Researcher: The target is the Like-Sm ribonucleoprotein core from Thermoproteota: MSQQRPASPLRVLREARNRVILVKLKDGSEYIGKLELTDGTMNLILSDCVEVDSETMEPKVKYGRVLIRGSMVVFVSVDYELYGKLPEVSGA

The starting design is a 78-residue minibinder: SDFEAFYLRLLDEIGEGGKPVNIPVTLTKKEIKNEKKAYKKLRKHLRKFVKKMGLSEEFLELILEVLMEEVREKRAKQ

Backbone model:
């Protein structure tokens, strides 16, 4: 049994509450915002949500406080503010 | 893989929209000063929103708690 990382994506998301995260959706659009809430189906409430350009990470559109449907999420980077888009060396 | 521990995979779900949806609630200064009024207005509008989006009553209560904390902070800064 691995002791280094939770196996559950929902646990990872709940522990990222109040952090600034990056979210990528099915249509390729990317958003940065503060994770306020998530539920058991990975719906997200973000505050200060901004759509960014996926290549430059420059702000494109400001949304504010939003719901993002979990079914449309391709991935979430829960340590975005600390590490940017670069992969973490340990994969944690 | 280990590098994907912080990333979530997309699951197929029927009938879900794609783009972020703004949560449409605003309070006046008068409503912010009256916590009971703020709560009633937020609960009313958020219940409609939560029902429209197919979210649970438990999620409604969590959103309400977050927004009421913000109301209390704004009242303290008046």
């Amino acid at each position: 049994m691995s002791q280094q990382r939770p196996a559950s994506p929902l646990r990872v998301l709940r522990e990222a509450r109040n952090r600034v995260i990056l979210v990528k959706l099915k249509d390729g659009s990317e958003y940065i915002g503060k994770l306020e809430l998530t539920d058991g189906t990975m719906n997200l409430i973000l505050s200060d949500c901004v759509e960014v350009d996926s290549e430059t990470m420059e702000p494109k559109v400001k949304y504010g406080r939003v719901l993002i449907r979990g079914s449309m999420v391709v991935f979430v980077s829960v340590d975005y503010e600390l590490y940017g888009k670069l992969p973490e060396v340990s994969g944690a | 893989s280990d590098f994907e521990a912080f990333y979530l995979r997309l699951l197929d779900e029927i009938g879900e929209g794609g783009k972020p949806v703004n949560i449409p609630v605003t309070l006046t200064k008068k409503e912010i000063k009256n916590e009971k009024k703020a709560y009633k207005k937020l609960r009313k509008h958020l219940r409609k929103f939560v029902k429209k989006m197919g979210l649970s009553e438990e999620f409604l209560e969590l959103i309400l708690e977050v927004l009421m904390e913000e109301v209390r902070e704004k009242r303290a800064k008046q």

How does it sit on the target?

Modeller: The structures and binding effects here are all computed predictions, not measurements. A binder loop, Lys19 to Ile23, runs along a target strand, with Val21 and Ile23 making backbone hydrogen bonds to target Leu67 and Arg65. The binder's third helix covers target Leu67, while its fourth lies across target Leu37 and Ile45 and reaches Arg65.

Researcher: Step 1 is L8F with P20I. Binder Leu8, in the first helix, has no steady contact, while loop residue Pro20 nestles against target Tyr31, Tyr63, Val66 and Ile68. Would the complex be more or less stable?

Modeller: Much less stable, by prediction. The variant has no reliable pose. Isoleucine may fit that hydrophobic patch less well than the compact proline ring, though L8F could contribute.

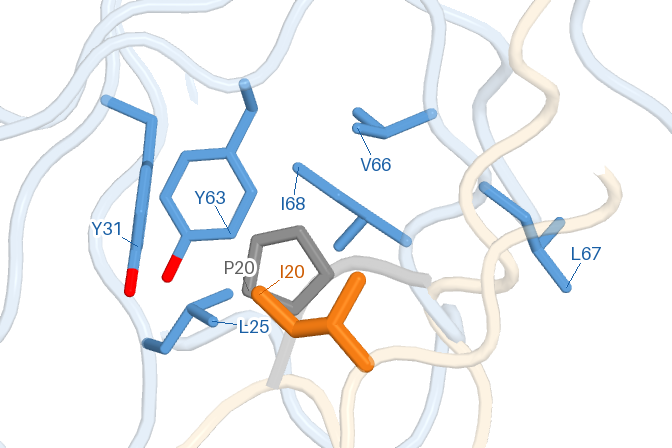
P20I laid onto the earlier pose, with the old side chain gray, the new one orange, and target residues, including Tyr31, Tyr63 and Ile68, blue. Each close-up shows one of several predicted models, with close polar atoms joined by dashes; the text follows the consensus of the predictions, so the two can differ.

Researcher: Step 2 pairs E16D with V66A. Binder loop residue Glu16 lacks a steady contact, and Val66, in the fourth helix, touches target Glu36 and Leu37. Is this better, worse or the same as the running best?

Modeller: Predicted binding is worse, and the placement is uncertain. Alanine probably covers less of target Leu37, but the two mutations aren't separated.

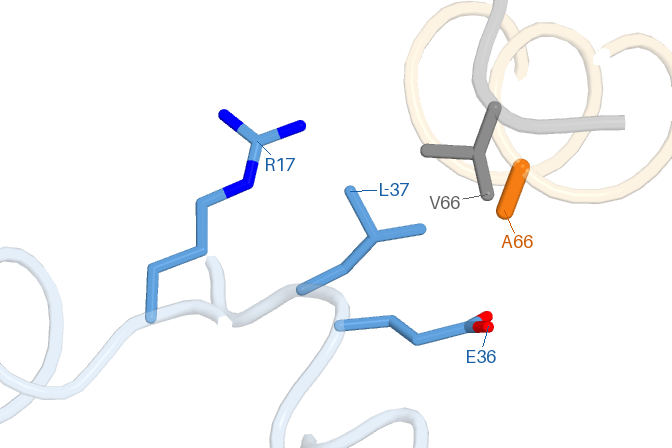
V66A beside target Arg17, Glu36 and Leu37.

Researcher: What's the verdict on step 3, Y7I, D12E and P20L? Binder Tyr7 and Asp12, in the first helix, have no lasting target contacts, while Pro20 sits against the target's Tyr31 and Tyr63.

Modeller: Unfavourable, with much weaker predicted binding. No dependable pose emerges. Leucine keeps position 20 hydrophobic but gives up proline's backbone restraint, which may matter here.

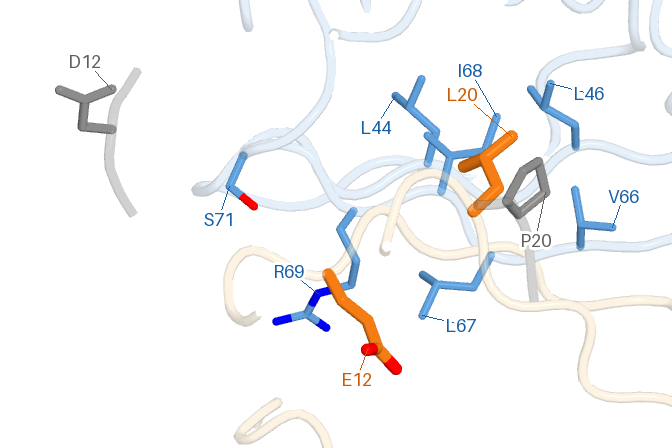
P20L and D12E laid onto the earlier pose, with target Val66, Ile68 and Arg69.

Researcher: Step 4 combines F6L, at a first-helix position without steady contact, and P20F, at that same proline. Would these make the complex more or less stable?

Modeller: Far less stable in the model, with no trustworthy arrangement to inspect. An aromatic ring might seem suited to the target's tyrosines, but it may be too bulky. F6L could also disturb the binder's own fold.

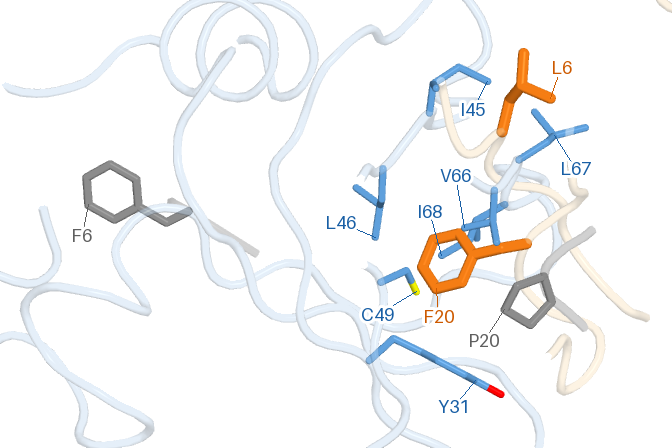
P20F and F6L laid onto the earlier pose, with target Tyr31, Val66 and Ile68.

Researcher: Step 5 is L8Q with V25D. Neither binder Leu8 nor loop residue Val25 touches the target consistently. How does it compare with the running best, still the starting design?

Modeller: It is predicted to bind far better, and both mutations carry forward. The pose shifts, and binder Asp25 forms a salt bridge with target Arg65. Binder Gln8 makes no steady contact, so the new charge pair is the likelier cause, although it isn't tested alone.

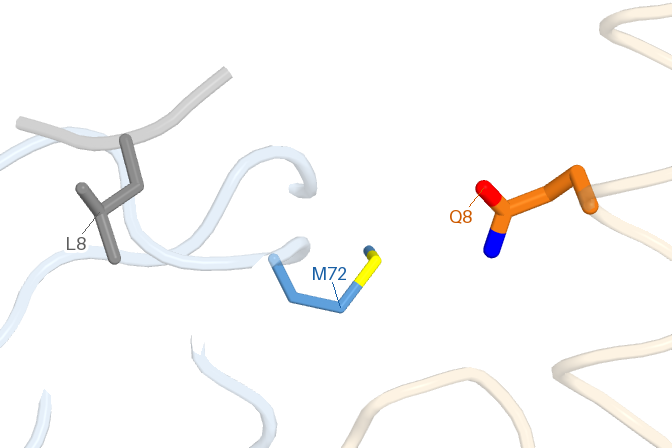
L8Q with target Met72, the old binder laid onto the new pose.

Researcher: Step 6 brings I23D and F59L. Binder Ile23 pairs with the target strand and touches its Arg65 and Val66, plus target Ile45. Binder Phe59, in the fourth helix, lies on target Leu37, Thr38, Asp39 and Ile45. Your verdict?

Modeller: Strongly unfavourable for predicted binding, and the binder can't be placed confidently. Burying an aspartate among nonpolar groups is probably costly, and leucine offers less surface than phenylalanine.

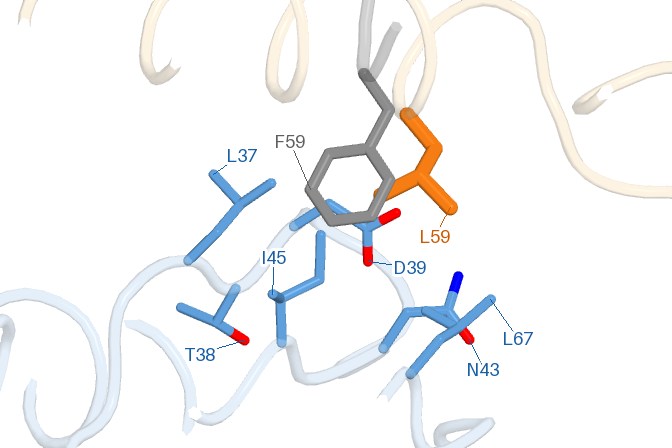
F59L among target Leu37, Thr38, Asp39 and Ile45.

Researcher: Step 7 is V21Y with L67F. Binder Val21 bonds to the backbone of target Leu67, and the binder's own Leu67, in the fourth helix, leans on target Arg65. More stable or less?

Modeller: Much less stable, as computed. Those contacts survive, and binder Tyr21 adds packing against target Leu67 and Arg69, while binder Phe59 trades target Thr38 for Leu67. The contacts don't explain so large a loss.

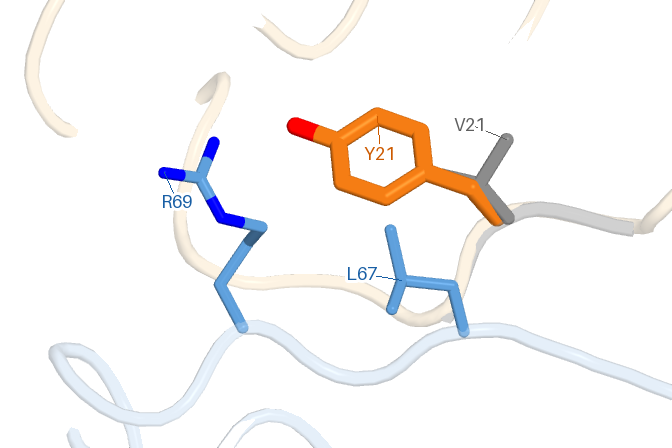
V21Y next to target Leu67 and Arg69.

Researcher: Step 8 makes D25M, F49V and E70K. Binder Asp25 and fourth-helix Glu70 both form salt bridges with target Arg65, and the third helix's Phe49 rests on target Leu67. Better, worse or the same?

Modeller: Far worse, by prediction, without a settled pose. Both acidic partners of that arginine disappear, and lysine may repel it. The smaller valine could also leave a gap over target Leu67.

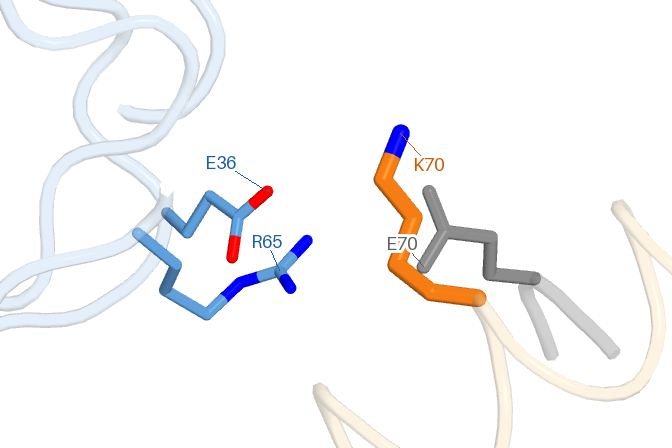
E70K near target Glu36 and Arg65.

Researcher: What's the verdict on F59H and L67W in step 9? These replace the binder's phenylalanine over target Leu37 and Ile45, and its leucine against target Arg65.

Modeller: Unfavourable: modelled binding is much weaker. The geometry is unresolved, but histidine may be too polar for that patch, and tryptophan too large beside the arginine.

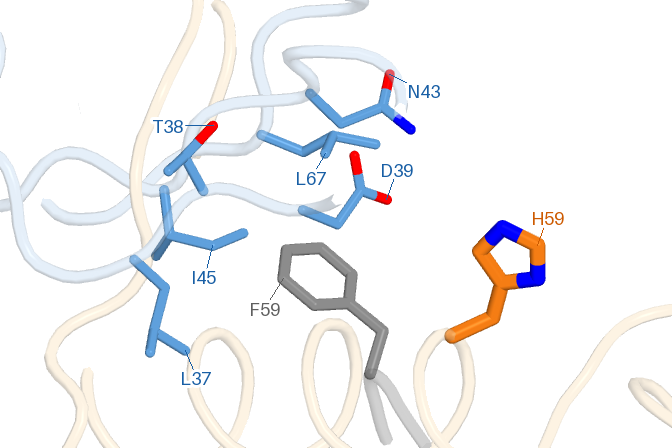
F59H laid onto the earlier pose, with target Leu37, Asp39 and Ile45.

Researcher: Step 10 has P20M and E70I, changing the binder's proline by target Tyr31 and Tyr63 and its glutamate paired with target Arg65. Would stability rise or fall?

Modeller: It is predicted to fall sharply, with no convincing pose. Flexible methionine may fail to hold the loop's shape, and isoleucine cannot form a salt bridge. Either could account for it.

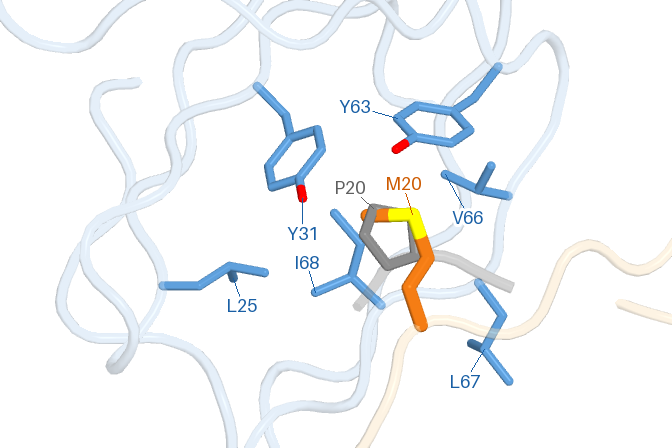
P20M amid target Tyr31, Tyr63, Val66 and Ile68.

Researcher: Step 11 puts L62I and I63Y into the fourth helix. Both original residues touch target Leu37, and binder Ile63 also meets target Ile45. Is that better or worse than the running best?

Modeller: Far worse in predicted binding. Both positions keep their partners, and binder Tyr63 adds a hydrogen bond to target Arg65. However, binder Phe59 loses target Thr38, and binder Val66 loses target Leu37. The altered shapes may unsettle packing along the helix.

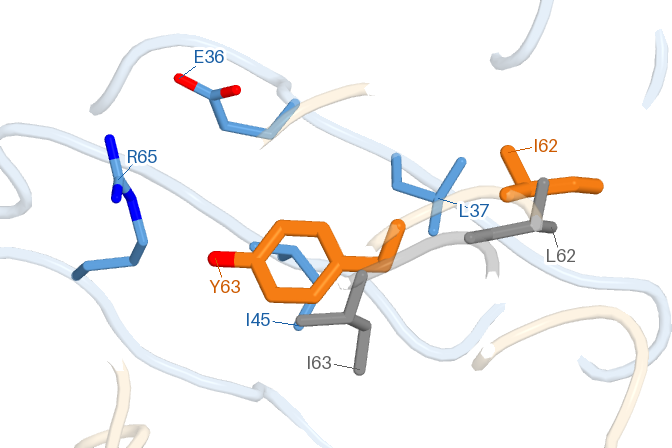
I63Y and L62I facing target Leu37, Ile45 and Arg65.

Researcher: Step 12 is L55A, F59L and V66N. Binder loop residue Leu55 touches target Asn43 and Leu67, binder Phe59 spans target Leu37 to Asp39 and Ile45, and binder Val66 meets target Leu37. What's the verdict?

Modeller: Unfavourable, with much weaker binding expected. Binder Ala55 has no steady contact, and Leu59 keeps only target Asp39. Binder Asn66 hydrogen bonds to target Arg17, which apparently can't repay the lost hydrophobic packing.

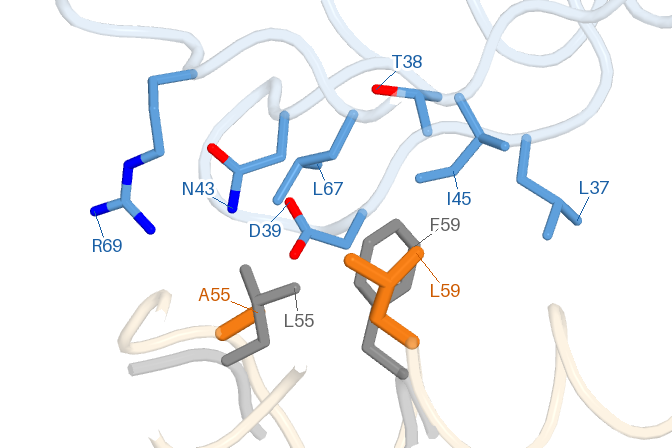
F59L and L55A with target Leu37, Asp39, Asn43 and Leu67.

Researcher: Step 13 joins K19A and F59R. Binder Lys19 now only grazes target Leu25, Asp27 and Leu67, while binder Phe59 covers its usual patch. Would the complex be more or less stable?

Modeller: Much less stable, the prediction says, and its arrangement is unclear. Arginine could in principle pair with target Asp39, but its charge probably suits the neighbouring Leu37 and Ile45 poorly. K19A's share is unknown.

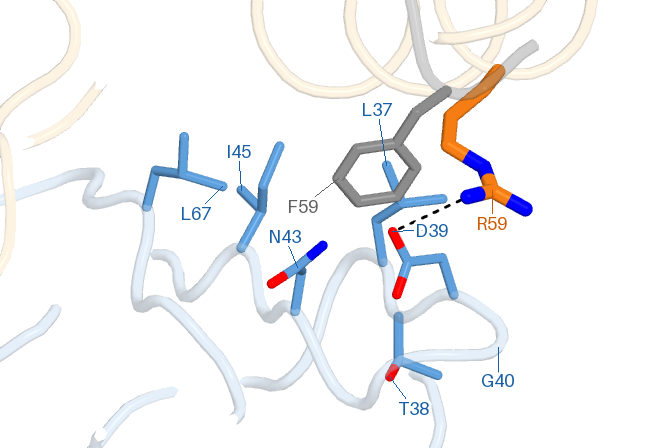
F59R beside target Leu37, Asp39 and Ile45.

Researcher: Step 14 is Q8L, G18P and K30E. Binder Gln8 and second-helix Lys30 lack steady contacts, and loop residue Gly18 just brushes target Leu25 and Met72. Better, worse or the same?

Modeller: Better in predicted binding, so all three join the running best. Binder Pro18 sits against target Leu25, Asp27 and Met72. The restored Leu8 touches target Asp27, and binder Pro20 gains target Leu25, while binder Glu30 has no steady partner. The added proline plausibly stiffens the loop while adding surface, but no mutation is isolated.

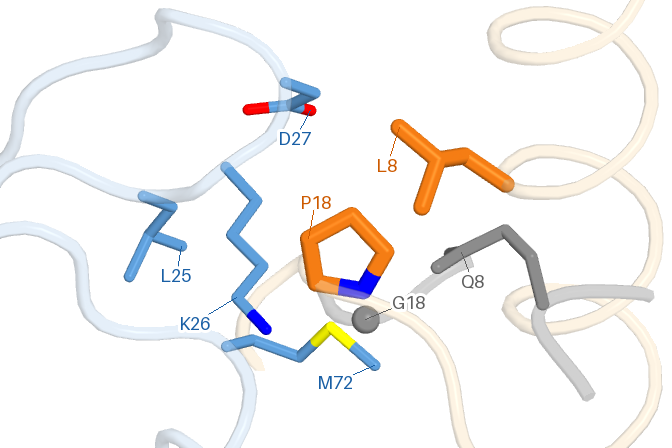
G18P and Q8L with target Leu25, Asp27 and Met72.

Researcher: What's the verdict on step 15, P18G with E70D? It removes that proline from target Leu25, Asp27 and Met72, and shortens the acid paired with target Arg65.

Modeller: Unfavourable, with weaker computed binding. Binder Gly18 only skims target Leu25 and Met72, and binder Asp70 hardly reaches the arginine, though binder Val66 gains target Glu36. Lost packing and the lost salt bridge may both contribute.

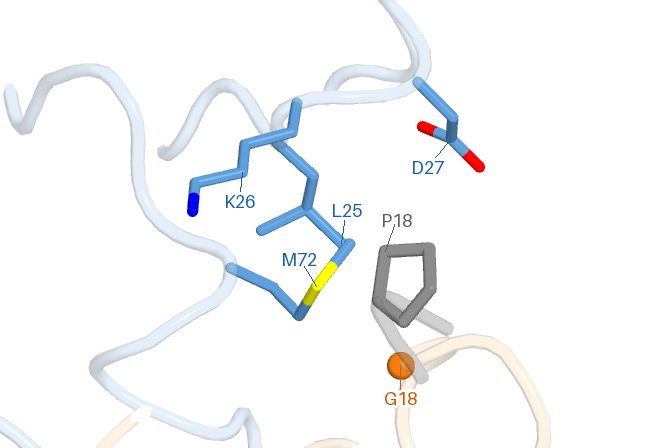
P18G near target Leu25, Asp27 and Met72.

Researcher: Step 16 is L8Y, I23M and L67I. Binder Leu8 touches target Asp27, binder Ile23 lies along target Arg65 and Val66, and binder Leu67 meets the same arginine. Would the complex gain or lose stability?

Modeller: It is predicted to lose a great deal, and no pose is reliable. These mutations stay largely hydrophobic, which suggests that shape matters at one or more of the sites.

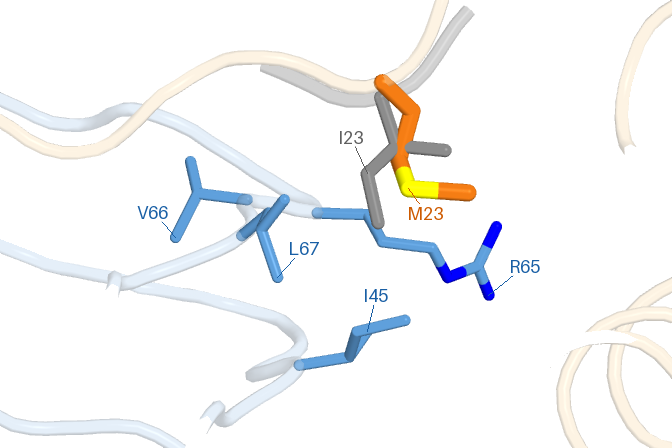
I23M alongside target Ile45, Arg65 and Val66.

Researcher: Step 17 combines E16K, P18G and I63M. Binder Glu16 lightly touches target Arg69 and Met72, binder Pro18 covers target Leu25, Asp27 and Met72, and binder Ile63 meets target Leu37 and Ile45. How does it compare with the running best?

Modeller: Far worse, as modelled. Binder Lys16 has no steady contact, Gly18 makes only glancing ones, and Pro20 loses target Leu25. Binder Met63 keeps target Leu37 but not Ile45. Thinner packing at both patches is a likely cause, and target Arg69 may repel the lysine.

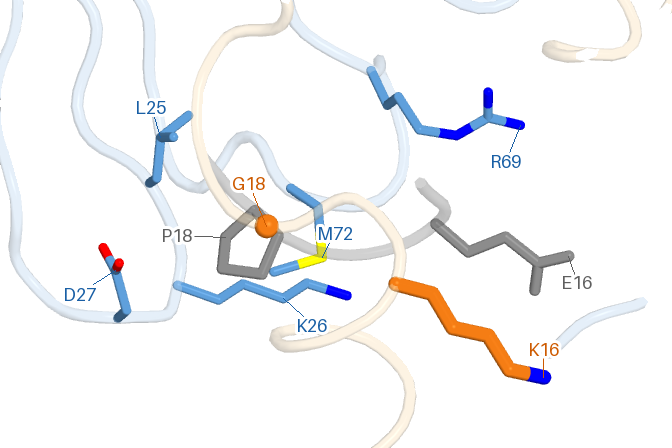
P18G and E16K with target Leu25, Asp27, Arg69 and Met72.

Researcher: Step 18 is K19M with F49Y. Binder Lys19 makes only faint contact with target Asp27, and binder Phe49 rests on target Leu67. What's the verdict?

Modeller: Unfavourable, with far weaker predicted binding. The pose shifts: binder Met19 makes a backbone hydrogen bond to target Leu67, and binder Glu16 gains target Met72, but binder Tyr49 has no steady contact. Binder Pro18 trades target Asp27 and Met72 for Tyr31 and Ile68, and binder Pro20 loses target Leu25. The loop seems to slip along the strand, and either mutation could be responsible.

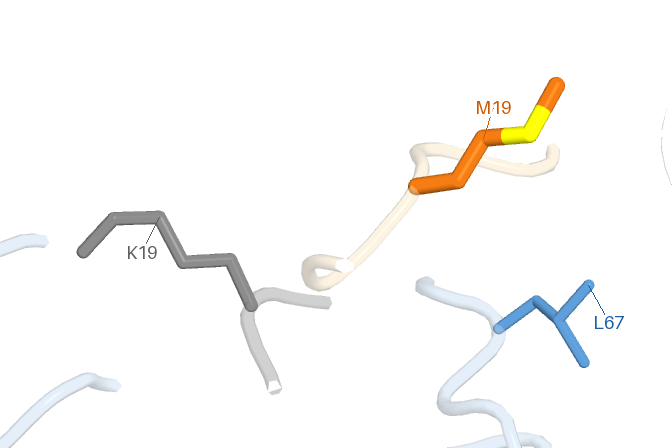
K19M with target Leu67, the old binder laid onto the new pose.

Researcher: Which design ranks highest overall?

Modeller: The one from step 14, predicted to bind far better than the start. It carries G18P, V25D and K30E, with position 8 back to leucine: SDFEAFYLRLLDEIGEGPKPVNIPDTLTKEEIKNEKKAYKKLRKHLRKFVKKMGLSEEFLELILEVLMEEVREKRAKQ

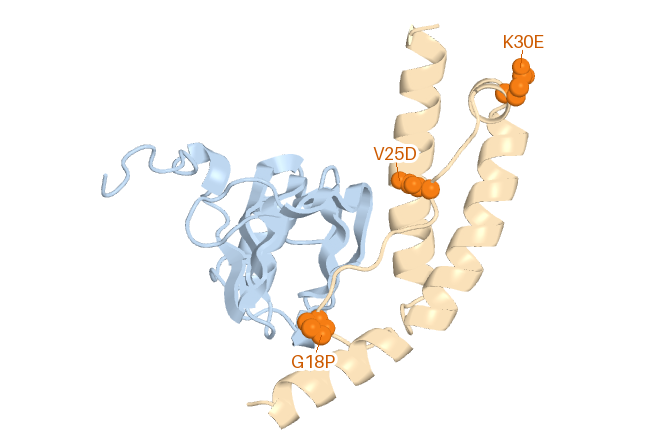
The whole final complex, target pale blue and binder pale orange, with side chains that differ from the start as orange spheres.

Researcher: So what does this target want from a binder?

Modeller: The predictions favour a loop that pairs with the target strand through the backbones of binder Val21 and Ile23. They favour prolines at binder positions 18 and 20, the first against target Leu25, Asp27 and Met72, the second against target Tyr31, Tyr63, Val66 and Ile68. Target Arg65 is best served by acids, with aspartate at binder position 25 and the longer glutamate at 70, and binder Leu67 alongside.

Elsewhere they favour closely fitted hydrophobic side chains: binder Phe49, Met53 and Leu55 around target Leu67, binder Phe59 and Ile63 over target Leu37 and Ile45, and binder Leu62 and Val66 also on target Leu37.

Since the mutations come in groups, each preference is an inference. Still, every variant replacing binder Pro20, Ile23, Phe59 or Leu67 is predicted to bind far worse. The predictions also argue against removing the acids beside target Arg65, putting charge on the hydrophobic patches, and adding bulky aromatics just to gain a contact.